The binder covers two neighbouring features of a bacterial rhodanese domain-containing protein: a short loop with its flanking strands, and a helical face where glutamines lie among hydrophobic side chains. The binder is an antibody Fv, numbered sequentially along each chain. All structures here are modeled, so every effect on binding is a prediction rather than a measurement.

Target: MQIKQITPPEAKAALDADPSAVYLDVRTEMEFAMGHPTGAINVPIASPDSATGGMRLNPDFLAVAQKVLPKDRPIFCGCQVGQRSQMAAQVLVQAGYTNVANVQGGFGGARDTTGWKAAGLPVSSEAGDDVSYAGLRKKAGL

Starting design: VH: DVQLKQSGPGLVQPSQSLSITCTVSGFSLTSYAIHWVRQSPGKGLEWLGVISYEGEAKYNAAFISRLTISKDNSKSQVFFKMNSLQANDTGIYYCGRFDSRNAYDYWGQGTSVTVSS VL: DIQMTQTTSSLSASLGDRVTISCRASQDIYTNLNWYQQKPDGTVKLLIYYASSLESGVPSRFSGSGSGTDYSLTISNLEQEDIATYFCQQGYTTYGTFGGGTKLEIK

At the start, the heavy-chain CDRs and light-chain CDR3 surround target Ser50 to Leu57, while light-chain CDR1 and CDR2 meet the target helix at Met87, Gln90 and Val91. Each trial modifies the working design, the best one so far.

The first trial is heavy-chain Ser52→Tyr, in CDR2, where the serine rests against target Ala51. Predicted binding is sharply reduced. No reliable pose emerges, so it is only an inference that the ring is too large for this spot.

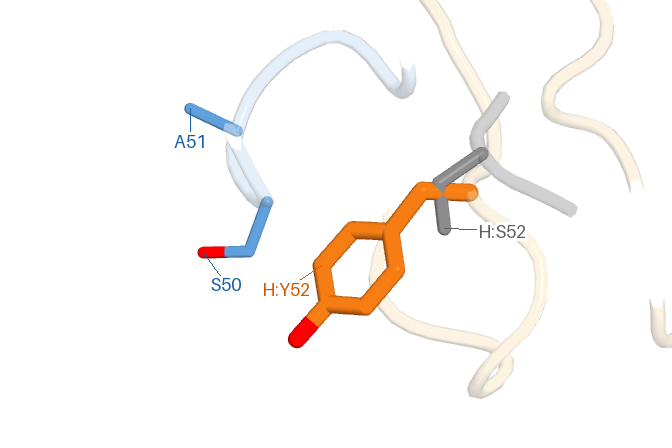
Heavy-chain Ser52→Tyr, with the old side chain gray, the new one orange, and target Ser50 and Ala51 blue. Throughout, dashed lines are the polar contacts of just the one model drawn; the description keeps to bonds found in a majority of the models.

Heavy-chain Phe98→Tyr adds a hydroxyl to a CDR3 ring lying on target Thr52 and Gly54. Predicted binding is unchanged, and phenylalanine stays. Tyrosine touches the same two residues, suggesting that the ring does the work.

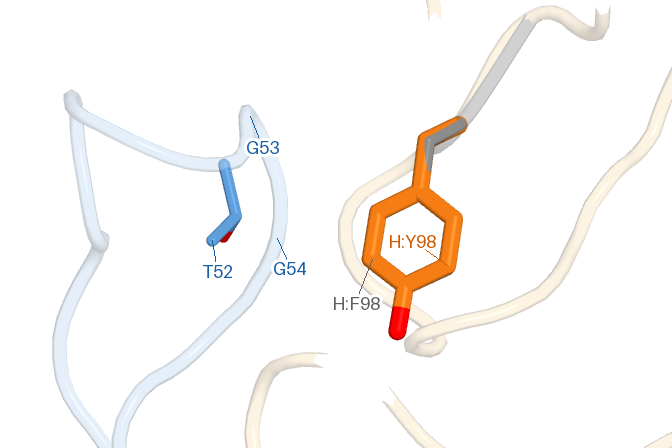
Heavy-chain Phe98→Tyr near target Thr52, Gly53 and Gly54, with the old binder superposed on the new pose.

Next comes heavy-chain Tyr53→Lys/Ser100→Glu. The CDR2 tyrosine touches target Ser50, and the CDR3 serine touches target Met55. Predicted binding is improved, and both swaps enter the working design. Lys53 finds no lasting partner, while Glu100 keeps the Met55 contact and forms a salt bridge with target Arg84. That charge pair is a plausible reason, though neither swap is tested alone.

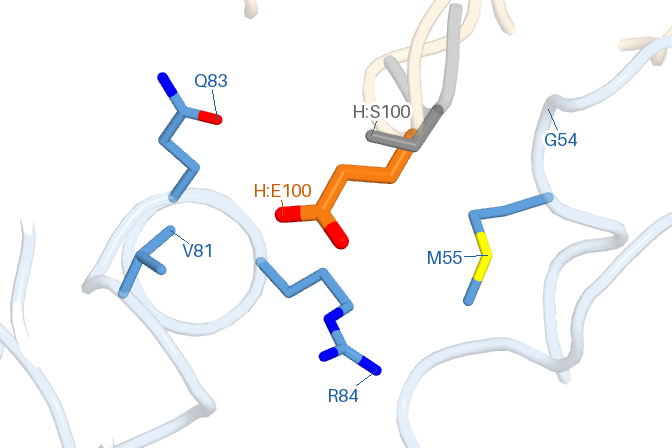
Heavy-chain Ser100→Glu with target Met55, Gln83 and Arg84.

Heavy-chain Ile34→Val shortens a CDR1 residue that has no consistent contact with the target. This leaves predicted binding unchanged, and isoleucine stays. Valine does not engage the target either.

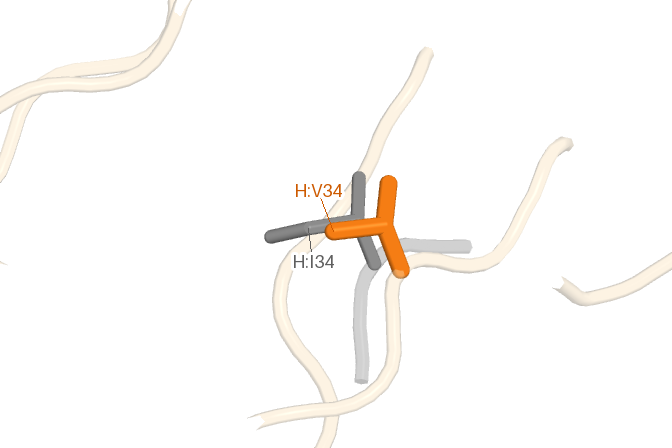
Heavy-chain Ile34→Val, with no target residue near enough to draw.

Heavy-chain Ser52→Leu/Phe98→Tyr changes the serine, now grazing target Ser50 and Ala51, and the ring on target Thr52 and Gly54. Predicted binding is reduced, so the pair is dropped. Leucine reaches target Thr52, but light-chain contacts shift, and light-chain Thr31 loses its hydrogen bond to target Gln90. Since Phe98→Tyr was neutral earlier, bulk at heavy-chain position 52 is the likelier cause.

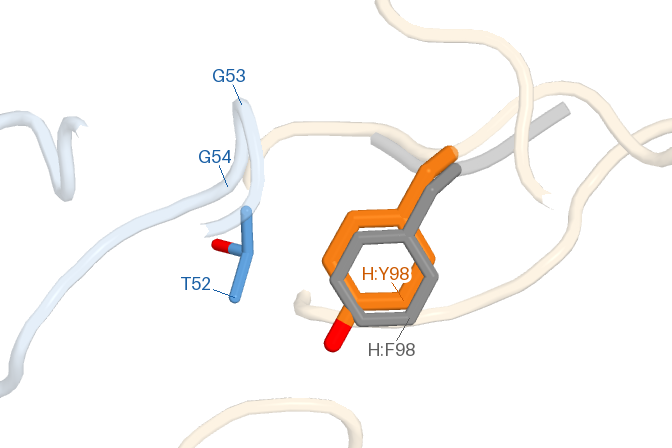
Heavy-chain Phe98→Tyr beside target Thr52, Gly53 and Gly54.

Light-chain Thr94→Ser removes a methyl from a CDR3 residue touching target Asp49 and Arg56. Predicted binding is unchanged, and threonine remains. Serine hydrogen-bonds to target Asp49 and Thr52, but such bonds may only replace those made with water.

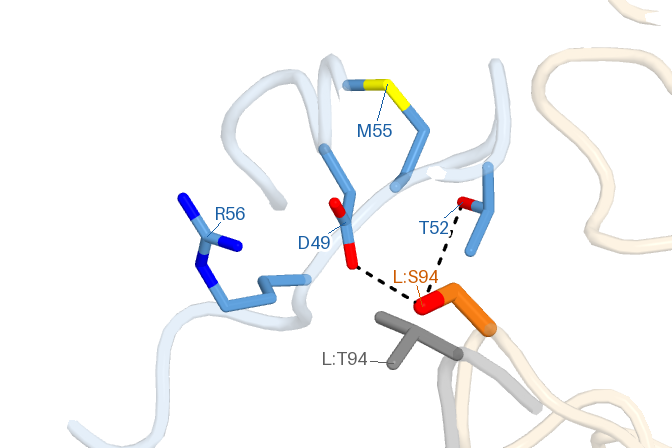
Light-chain Thr94→Ser among target Asp49, Thr52, Met55 and Arg56.

Heavy-chain Lys58→Arg alters a CDR2 residue leaning on target Ala51. With predicted binding unchanged, lysine is retained. Arginine offers the same charge and the same contact, so the two seem interchangeable.

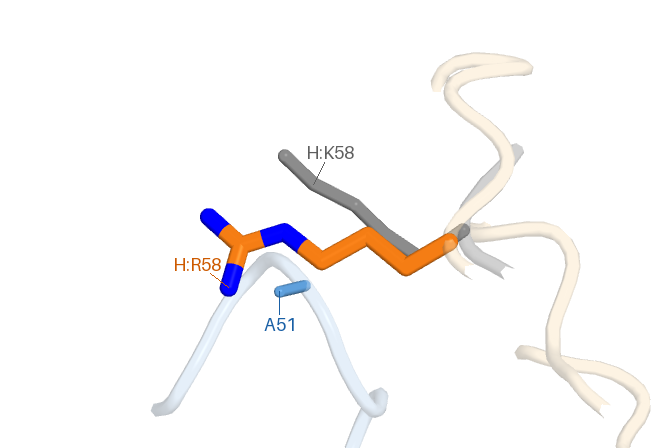
Heavy-chain Lys58→Arg beside target Ala51.

Heavy-chain Val50→Ala trims a CDR2 side chain that just brushes target Ala51 and Thr52. Predicted binding is unchanged, and the swap is set aside. Alanine makes no regular contact, suggesting that valine's light touch contributes little.

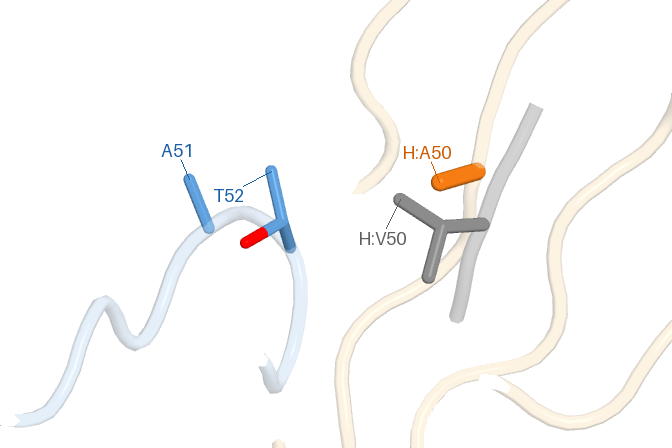
Heavy-chain Val50→Ala near target Ala51 and Thr52.

Light-chain Tyr30→Leu replaces a CDR1 ring that touches target Val91 in the starting design but has no stable partner by now. Predicted binding is improved, and leucine is carried forward. It only skims target Met87 and Gln94, while light-chain Tyr49 and Tyr50 gain contact with target Gln83, and light-chain Thr94 regains target Thr52. The benefit may be indirect, with the smaller residue letting the light chain settle.

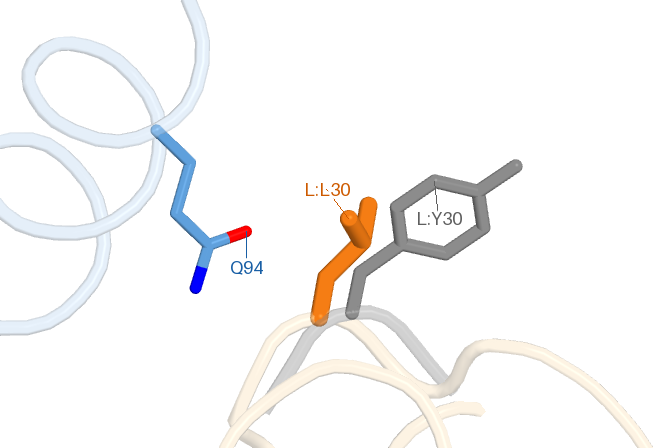
Light-chain Tyr30→Leu beside target Gln94.

Heavy-chain Asp99→Leu/light-chain Thr94→Gln changes both CDR3 loops. The aspartate grazes target Gly53 and Gly54, and the threonine touches target Asp49, Thr52 and Arg56. Together they reduce predicted binding, and neither is kept. Leucine still only grazes the glycines, glutamine gives up Arg56, and heavy-chain Glu100 loses its salt bridge to target Arg84. That loss may explain the result, but cannot be assigned to either swap.

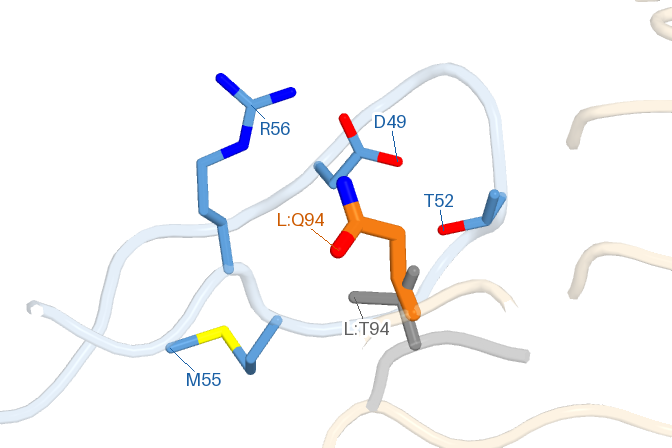
Light-chain Thr94→Gln among target Asp49, Thr52, Met55 and Arg56.

Light-chain Tyr92→Arg puts a charge where a CDR3 ring lies against target Leu57. Predicted binding comes out unchanged, and tyrosine stays. Arginine scarcely reaches Leu57, so close packing there appears dispensable.

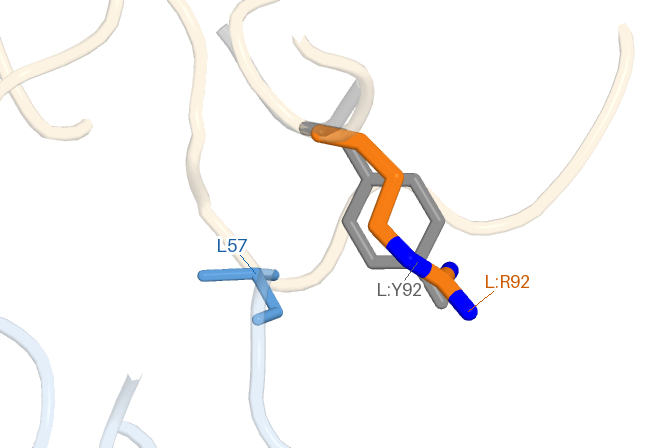
Light-chain Tyr92→Arg beside target Leu57.

Light-chain Ser52→Leu enlarges a CDR2 residue in glancing contact with target Met1 and Gln90. The swap improves predicted binding and joins the working design. Leucine sits against both residues, probably burying nonpolar surface that serine is too short to cover.

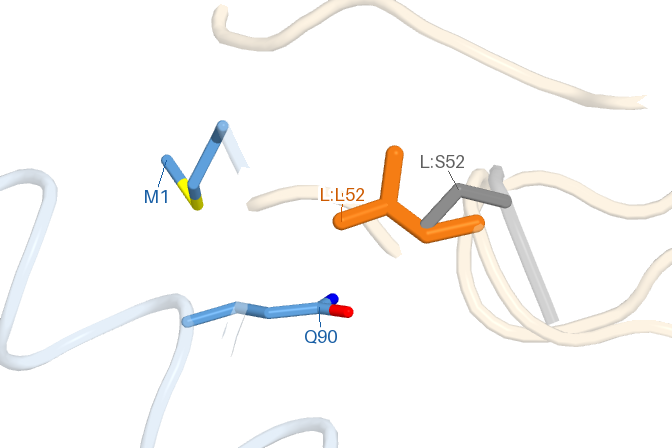
Light-chain Ser52→Leu with target Met1 and Gln90.

Light-chain Leu52→Asp/Tyr92→Phe changes that leucine on target Met1 and Gln90, along with the ring on target Leu57. Predicted binding is reduced, and the pair is discarded. Aspartate hydrogen-bonds to Gln90 and the backbone of Met1, while phenylalanine keeps the Leu57 contact. Because position 92 tolerated even arginine, the likelier cost is trading leucine's packing for a charge that must shed water.

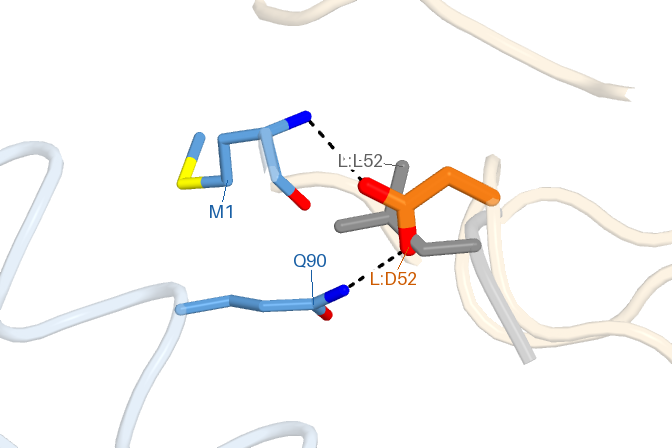
Light-chain Leu52→Asp with target Met1 and Gln90.

Light-chain Thr31→Ile replaces a CDR1 residue that both touches and hydrogen-bonds to target Gln90. Predicted binding is reduced, so threonine stays. Isoleucine contacts target Met87 and Gln90 but cannot make that bond, and light-chain Asn32 loses touch with Met87. The added hydrocarbon apparently does not repay these losses.

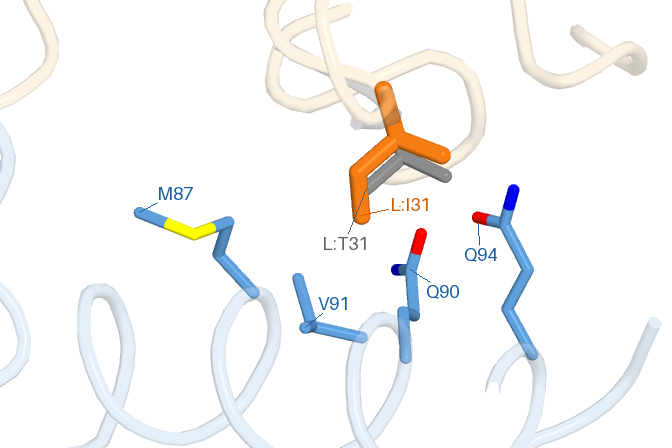
Light-chain Thr31→Ile facing target Met87, Gln90, Val91 and Gln94.

Light-chain Tyr50→Arg changes a CDR2 residue that lies on target Gln83 and Met87 and hydrogen-bonds through its backbone to target Gln90. Predicted binding is greatly reduced, and tyrosine is retained. Arginine only brushes those three residues, light-chain Asn32 leaves Met87, and the heavy-chain Glu100 salt bridge disappears. Losing the flat ring probably unseats this region, and a positive charge near target Arg84 may add to the cost.

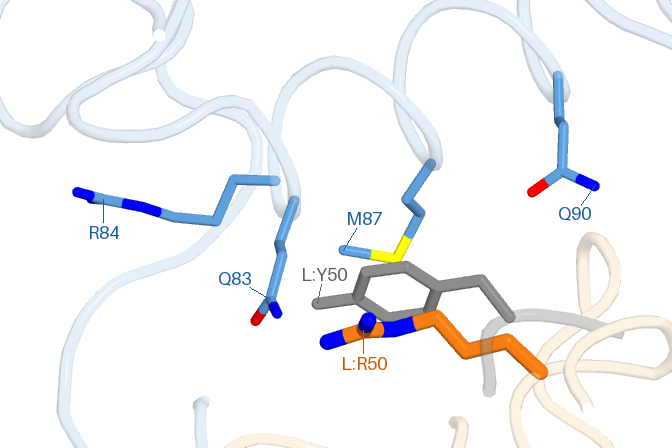
Light-chain Tyr50→Arg facing target Gln83, Arg84, Met87 and Gln90.

Light-chain Tyr50→Met puts a flexible, uncharged side chain in place of the same ring on target Gln83 and Met87. Again predicted binding is strongly reduced, and the swap is dropped. Methionine keeps the Met87 contact and the backbone bond to target Gln90, but not the packing against Gln83, and light-chain Asn32 again leaves Met87. Hydrophobicity alone seems insufficient, and both substitutions point to the tyrosine's broad ring.

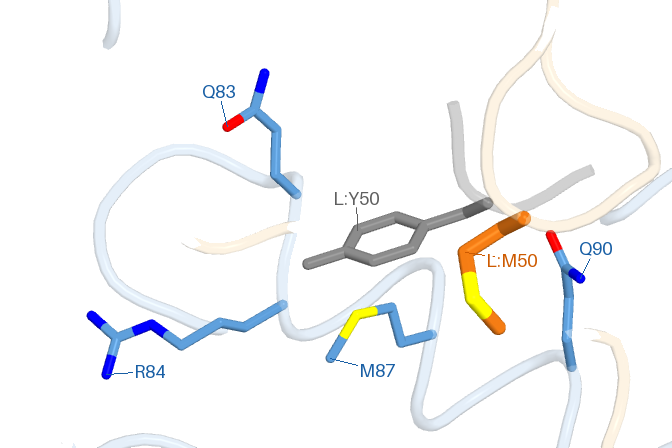
Light-chain Tyr50→Met facing target Gln83, Arg84, Met87 and Gln90.

The best design overall carries heavy-chain Tyr53→Lys/Ser100→Glu and light-chain Tyr30→Leu/Ser52→Leu. Its predicted binding is greatly improved over the start, and its interface is modeled with confidence.

Final design: VH: DVQLKQSGPGLVQPSQSLSITCTVSGFSLTSYAIHWVRQSPGKGLEWLGVISKEGEAKYNAAFISRLTISKDNSKSQVFFKMNSLQANDTGIYYCGRFDERNAYDYWGQGTSVTVSS VL: DIQMTQTTSSLSASLGDRVTISCRASQDILTNLNWYQQKPDGTVKLLIYYALSLESGVPSRFSGSGSGTDYSLTISNLEQEDIATYFCQQGYTTYGTFGGGTKLEIK

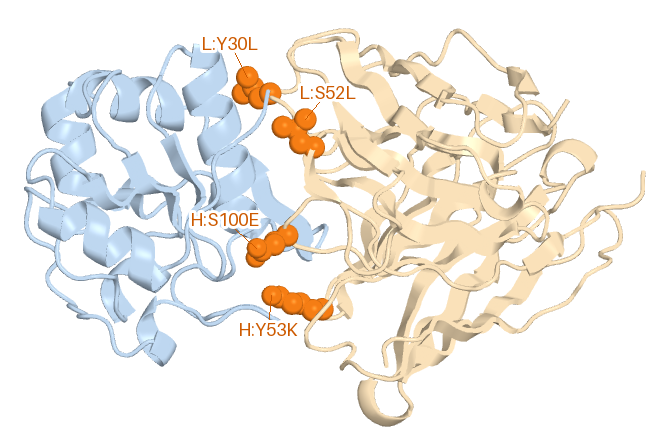
The final complex, with the target pale blue, the binder pale orange, and side chains that differ from the start as orange spheres.

Along the target helix, the predictions favor light-chain Tyr50 over target Gln83 and Met87, a hydrogen-bonding light-chain Thr31 at target Gln90, and a nonpolar light-chain Leu52 reaching target Met1. They prefer leucine to tyrosine at light-chain position 30, and appear to favor an acidic heavy-chain Glu100 opposite target Arg84, though that evidence comes from combined swaps.

Around the target loop, the models keep an aromatic ring at heavy-chain position 98, with heavy-chain His35 and Asn102, neither of them varied, bonding to the backbone of target Thr52 and Met55. The changes to avoid are bulk at heavy-chain position 52, loss of the light-chain Tyr50 ring or Thr31 hydroxyl, probably a negative charge at light-chain position 52, and swaps that pull the salt bridge apart.